The target is phosphatidylglycerophosphatase and protein-tyrosine phosphatase 1, from Chromadorea.

Target sequence: MWKQFVFYPSLGYNITKNYFLQKSWPWYTRIDEVVVLGALPFRSMADELVNKENIGGVVCMVEAHEIEHSWALSANDWEKLGVRYHWLPTADFFAAPSAEMLQPAVAFINEVGASGKSVYVHCKAGRTRSATVVACYLMEKHNWLPNVAIEFMKSKRRQVVLRSLNWRSCNDYRRILDERP

Starting minibinder sequence: SKIARRIVNILRMMAMGLKRLGEEPDDLDSKQELAGINAYVIIVLKLYKKKNKANGGSAADEKELKKLIKLTKANHKKTKKEVKEIKKEIANQ

Folding the sequences together gives this model.
């Protein structure tokens, strides 16, 4: 209950920071040829993401209460634009996606990437929940350790930050990768 | 009015939610983010209090808004102290 009431001041802070600090606090950042990592996209951004950034898939990590607004894009809105949608709801501040949840998300990114399209991976602020997914994608693509993947992302999007639970998720994912035949 | 009361209730829930978030152990980056959010909410509360007074808001609502500003300032001060302490701990490693 109280976690819902943290969402709006956190979003307002992020909007304000982006407005005044656009160079150091971009709404989204391209990580590589496939992945764009970012904050909750507004409906007004749809054309830019599809046409400029070549987005053909979305990984959305916000919960339902974070996207139930007229200015936000629903799964149906994305599908009408020809964009594939993967929903991975994760509670802000207190949860991280499990390795079991991360594996299909990374597979989705790779599938869309193989079709020649990019994937927009986002949560509310594009800093933690979504960065965890992108870190796992990079670990698998490059056979990197978690810290290398995170430092690479920070070199492009300085606002990336992982909490202890997210580091644990990345470490679990690395272990799964190491144990594959 | 009923609408003004609902807005004050929402602002109270926001301030209490931020207080609860501040009680969680967390790393330097997360505490710095919370400090930023607290500072932002203090500005929002002050602006709304000013608007509410100009629109003839009730004395009860004014008193509650003053209380929420005090609470959020205390939360902000506590968070800034935690940031300073974490920085000292890192420097001593």

Nothing here was measured; all structures and outcomes are computed predictions.

The first trial makes the mutation Leu18→Ile in the binder's first helix, and predicted binding is reduced. Leu18 rests against the target's Val6, whereas the isoleucine variant cannot be placed on the target with confidence. The two side chains are equal in size, so the cause may be shape: isoleucine branches next to the backbone and may fit less easily against the target helix. The starting sequence remains the best design so far.

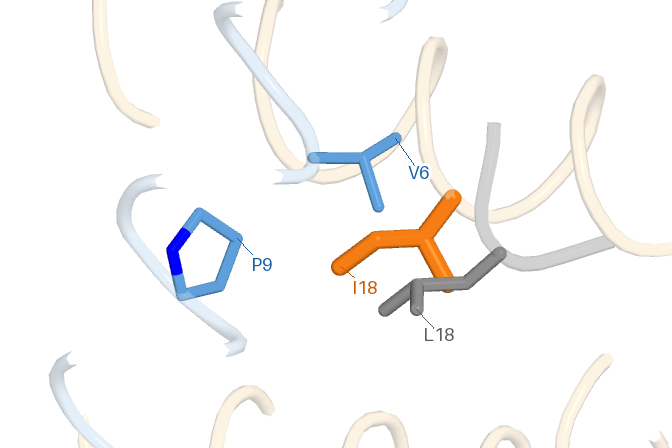
Leu18→Ile near the target's Val6 and Pro9, with the old side chain in gray, the new one in orange and target residues in blue. These views use one predicted model apiece and draw its polar contacts as dashes; the text counts only contacts that most of the models share.

Leu21→Met, a turn further along, leaves predicted binding about unchanged and is not kept. The binder's leucine lies among three aromatic residues of the target, Trp2, Phe93 and Phe94. A flexible, nonpolar methionine could plausibly serve the same purpose, but the variant's modelled placement is too uncertain to show whether it does.

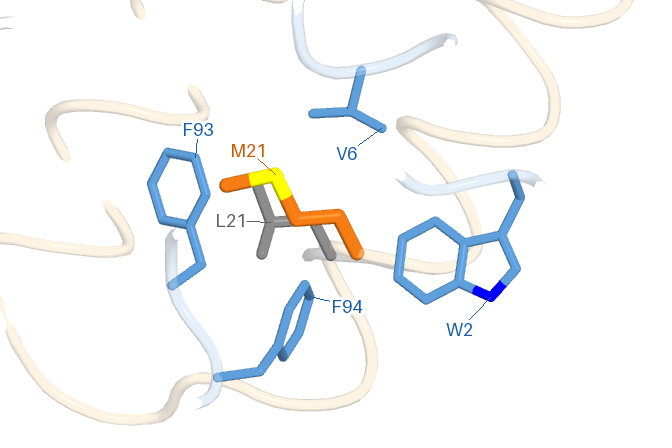
Leu21→Met with the target's Trp2, Val6, Phe93 and Phe94.

In the binder's second helix, Val41→Phe brings a large predicted gain. Valine only grazes the target's Pro9, while phenylalanine reaches far enough to lie against it. The binder's Tyr40 also gains contact with that proline, and its Met14 with the target's Tyr8. Aromatic rings pair well with proline, and the larger side chain probably fills space that valine leaves open. This variant becomes the best design so far.

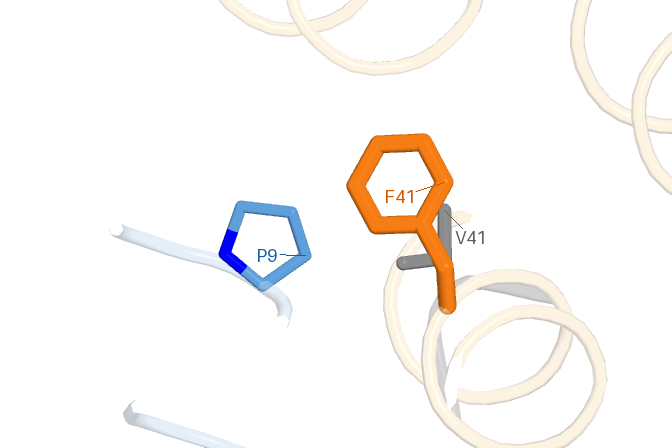
Val41→Phe beside the target's Pro9.

Ser30→Met + Ile37→Leu, both in the second helix, is predicted to impair binding relative to the Phe41 design. Methionine trades the serine's hydrogen bond to the target's Arg163 for packing against Val161, Leu162 and Arg163 of that loop. Leucine meets the same target residues as isoleucine: Pro9, Ser10 and Tyr13. Elsewhere, the binder's Glu33 loses its salt bridge to Arg163, and its Leu18 loses touch with Pro9. The lost polar pairings may outweigh the added packing, but neither mutation is tested alone, and both are dropped.

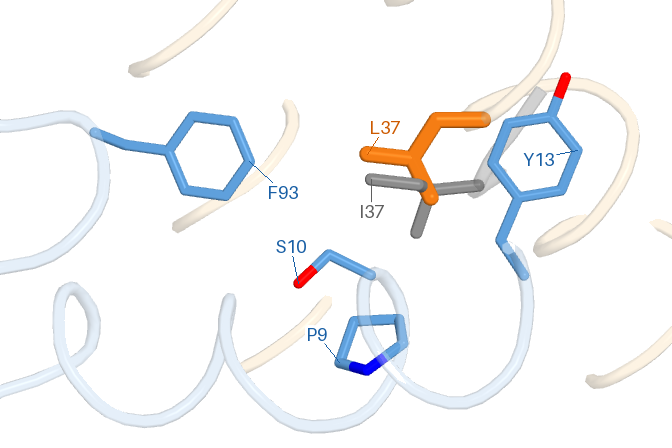
Ile37→Leu among the target's Pro9, Ser10, Tyr13 and Phe93.

With Gly36→Leu, predicted affinity is much lower. This glycine in the second helix only skims the target's Tyr13, and leucine makes fuller contact with it. The binder's first helix gains contacts with the target's Val6 and Phe94, but its Tyr40, in the second, parts from the target's Pro9. These changes do not readily explain so large a loss; perhaps a bulky side chain here keeps the helix from seating well.

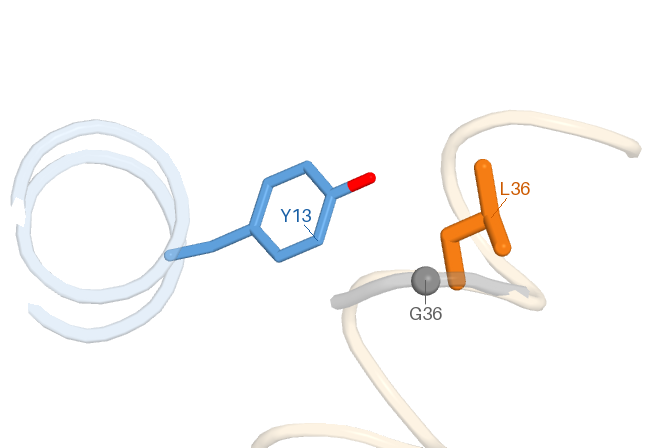
Gly36→Leu next to the target's Tyr13.

The next trial, Gly17→Ile + Ser30→Trp, is strongly disfavored by the calculation. In the best design so far, the binder's Gly17 lightly brushes the target's Trp2 and Val6, and its Ser30 hydrogen-bonds to the target's Arg163. No reliable arrangement emerges for the variant. Both mutations put bulk where a small residue lies close to the target, so crowding is a reasonable inference, though it cannot be assigned to either site.

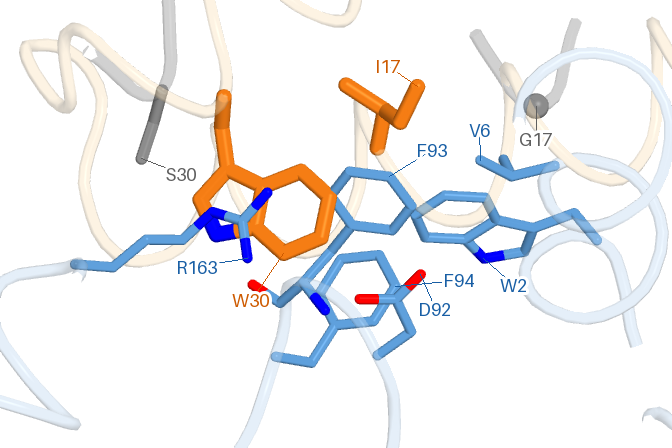
Gly17→Ile + Ser30→Trp laid onto the earlier design's pose, with the target's Trp2, Val6, Asp92, Phe93, Phe94 and Arg163.

Arg20→Val, in the first helix, makes no appreciable difference to predicted binding. Arginine leans on the target's Trp2, whereas valine touches the neighboring Lys3. The binder's Met13 and Met16 pick up contact with Trp2, and its Glu24 with the target's Phe94, which may compensate. The mutation is not carried forward.

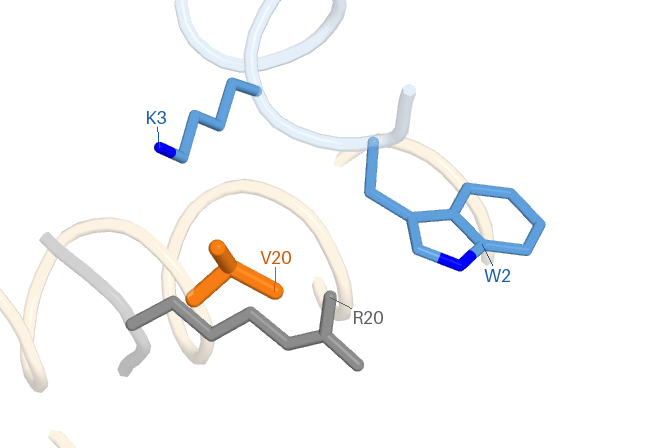
Arg20→Val with the target's Trp2 and Lys3.

Met14→Ala + Arg20→Ile gives a predicted loss. From the first helix, methionine spans the target's Phe5, Tyr8 and Pro9, of which alanine reaches only Phe5. Isoleucine retains the arginine's contact with the target's Trp2. The binder's Leu18 also loses Pro9, although its Glu24 and Glu33 gain the target's Phe94 and Phe93, respectively. Thinner nonpolar cover over the target helix is a plausible cause, but the paired change leaves each mutation's share unknown.

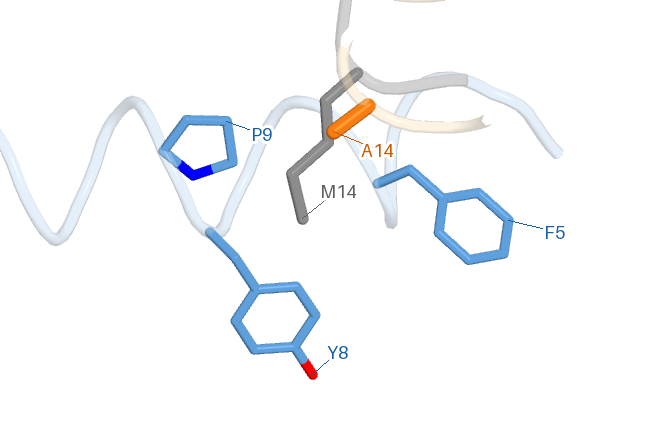
Met14→Ala opposite the target's Phe5, Tyr8 and Pro9.

For Gly36→Ile + Phe41→Arg, predicted binding is greatly reduced. The complex is too uncertain for new contacts to be read, so any explanation rests on the old ones. Isoleucine adds bulk beside the target's Tyr13, where leucine was already disfavored, and arginine puts a charge in place of the ring that covers the target's nonpolar Pro9. Either or both could be responsible.

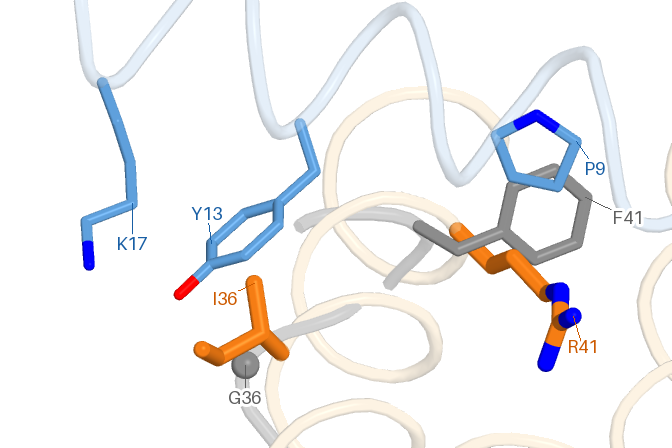
Gly36→Ile + Phe41→Arg superimposed on the earlier design's pose, near the target's Pro9, Tyr13 and Lys17.

In the first helix, Met14→Trp + Leu21→Val produces a large predicted loss. Before the change, the methionine lies across the target's Phe5, Tyr8 and Pro9, and the leucine against its Phe93 and Phe94. Afterward the binder has no dependable placement. Tryptophan may be too large and rigid for the first site, and valine too short for the second, but the trial does not separate these possibilities.

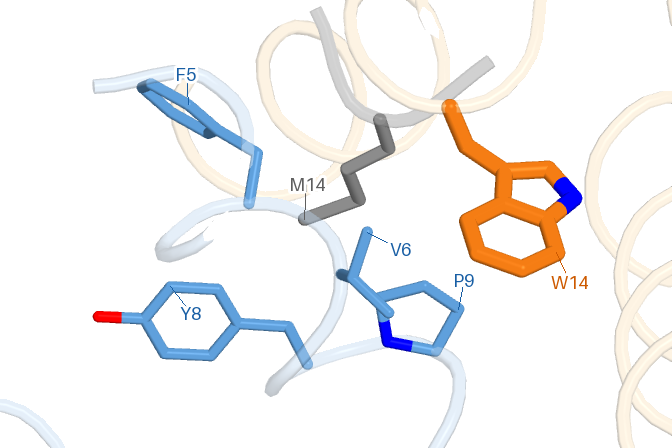
Met14→Trp laid onto the earlier design's pose, with the target's Phe5, Val6, Tyr8 and Pro9.

Ile10→Phe + Asp29→His, one mutation in each of the first two helices, is predicted to improve binding. Isoleucine has no consistent contact with the target, whereas phenylalanine reaches its Phe5 and Tyr8. Histidine sits against the target's Val161, as aspartate did. The binder's Leu21 gains the target's Val6, and its Glu24 and Pro25 gain the target's Phe94, while its Glu33 gives up a salt bridge to the target's Arg127. Both the aromatic packing and the removal of a negative charge beside valine could help, and neither can be credited alone. The pair joins Phe41 in the best design so far.

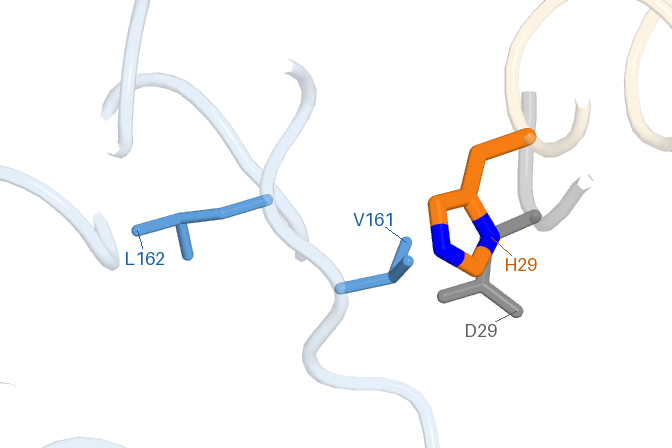
Asp29→His beside the target's Val161 and Leu162.

On this background, Gly36→Trp lowers predicted affinity sharply. Where glycine lay just within reach of the target's Tyr13, tryptophan finds no lasting partner. The binder shifts on the target, and its Pro25 loses the target's Phe94. Together with the leucine and isoleucine variants, this suggests that the preferred seating of the second helix does not accommodate bulk at position 36.

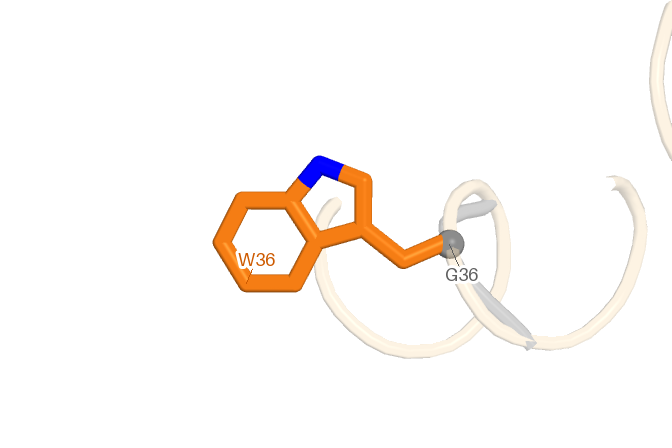
Gly36→Trp with the old binder laid onto the new pose and no target residue near enough to draw.

The calculation next examines Glu33→Ser and strongly disfavors it. From the second helix, the glutamate touches the target's Phe93 and forms a salt bridge with its Arg163. The serine variant cannot be positioned reliably. Serine has neither the length nor the charge of glutamate, so the mutation probably removes an anchor between two target loops.

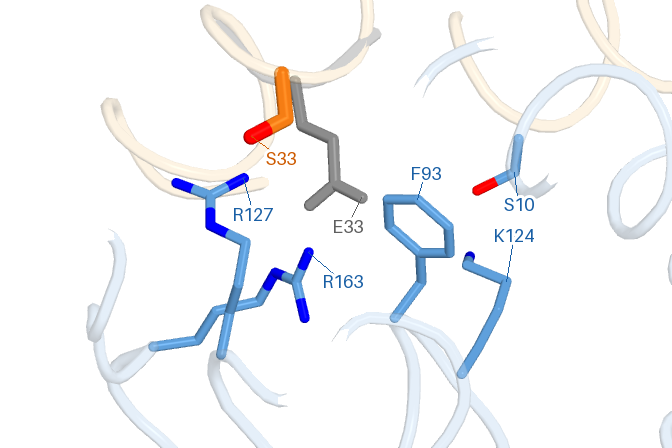
Glu33→Ser overlaid on the earlier design's pose, with the target's Ser10, Phe93, Lys124, Arg127 and Arg163.

With Met16→Lys, predicted binding is reduced. Neither side chain at this first-helix position keeps a steady hold on the target, so direct contacts do not explain the result. The binder's Pro25 and Glu33 do lose the target's Phe94 and Phe93, respectively, which hints at an indirect effect. Methionine stays.

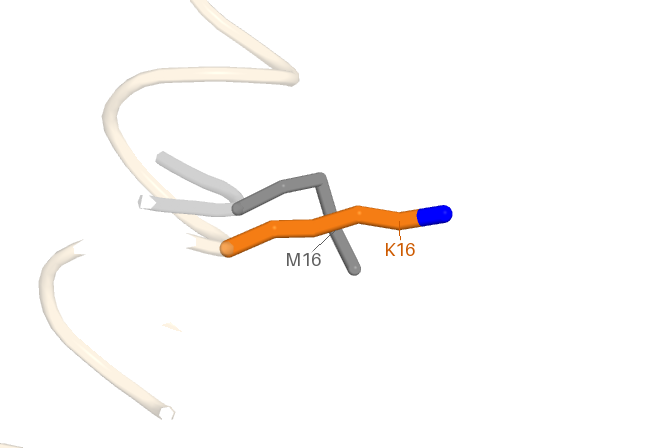
Met16→Lys, with no target residue close enough to be shown.

Pro25→Ile, in the loop between the binder's first two helices, makes predicted affinity much higher. Proline touches only the target's Phe94, while isoleucine engages both Phe93 and Phe94. Nearby, the binder's Asp27 forms a salt bridge with the target's Arg163, and its Glu24 and Ser30 reach the target's Trp2 and Phe93, respectively. A branched hydrocarbon suits the paired rings, and releasing proline's backbone constraint may let the whole loop settle closer. The mutation is carried forward.

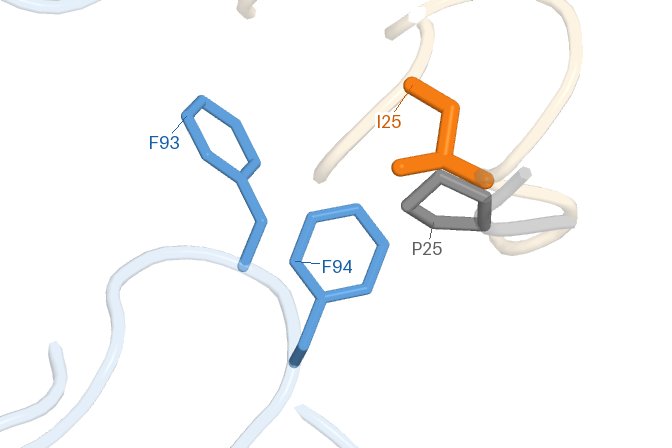
Pro25→Ile with the target's Phe93 and Phe94.

After His29→Ile, predicted binding is essentially unchanged. Isoleucine keeps the histidine's contact with the target's Val161 and adds one with its Arg163, while the binder's Ser30 loses the target's Phe93. The changes may offset each other, and the histidine ring does not seem to be specifically required. The best design so far retains His29.

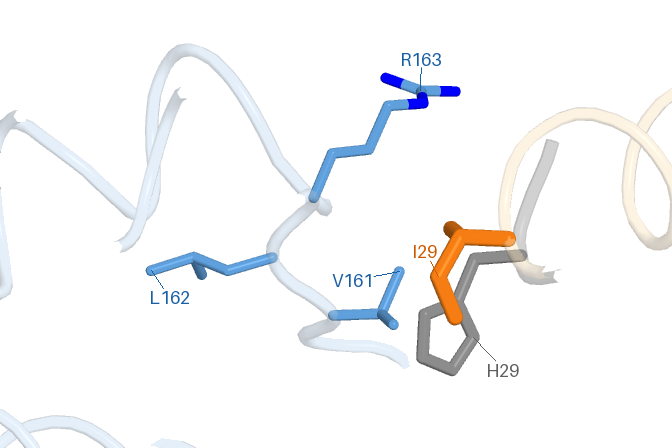
His29→Ile near the target's Val161, Leu162 and Arg163.

Arg20→Ser leaves predicted affinity about the same and is not adopted. Serine touches the target's Trp2, as arginine does. Since valine was also tolerated here, neither length nor positive charge appears to matter much at this position.

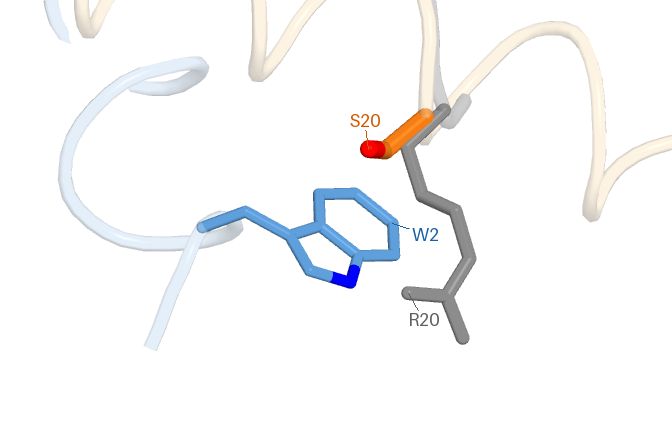
Arg20→Ser beside the target's Trp2.

The best design overall carries Ile10→Phe + Pro25→Ile + Asp29→His + Val41→Phe. Its interface is modelled with confidence, and its predicted binding is greatly improved over the start.

Final sequence: SKIARRIVNFLRMMAMGLKRLGEEIDDLHSKQELAGINAYFIIVLKLYKKKNKANGGSAADEKELKKLIKLTKANHKKTKKEVKEIKKEIANQ

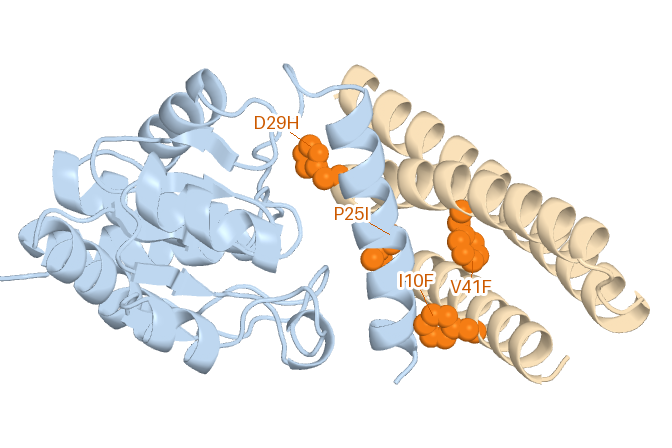
The whole final complex, with the target in pale blue, the binder in pale orange and the side chains that differ from the start as orange spheres.

The predictions favor a binder that covers the target's N-terminal helix with well-fitted nonpolar side chains. An aromatic ring at binder position 41, against the target's Pro9, has the clearest support. The binder's Phe10, Met13, Met14 and Leu18 together cover the target's Phe5, Val6, Tyr8 and Pro9, although Phe10 was tested only alongside His29. Its Ile37 and Tyr40 extend the contact toward the target's Tyr13 and Thr16.

At the target's loops, the calculation favors hydrocarbon against Phe93 and Phe94, supplied by the binder's Leu21 and Ile25, and polar partners for Arg163. Those partners are the binder's acidic Glu33 and Asp27 and its hydrogen-bonding Ser30, of which only Glu33 was tested alone. Binder positions 20 and 29 allow some variety.

The predictions argue against bulk at binder position 36, isoleucine at 18, lysine at 16 and a short, neutral residue at 33. Less certainly, because the evidence comes from paired mutations, they also argue against enlarging the binder's Gly17 or Ser30, shortening its Leu21, or making its Met14 much smaller or larger. Added size appears to help where a side chain falls short of a nonpolar surface, and to hurt where the binder's backbone already lies close to the target.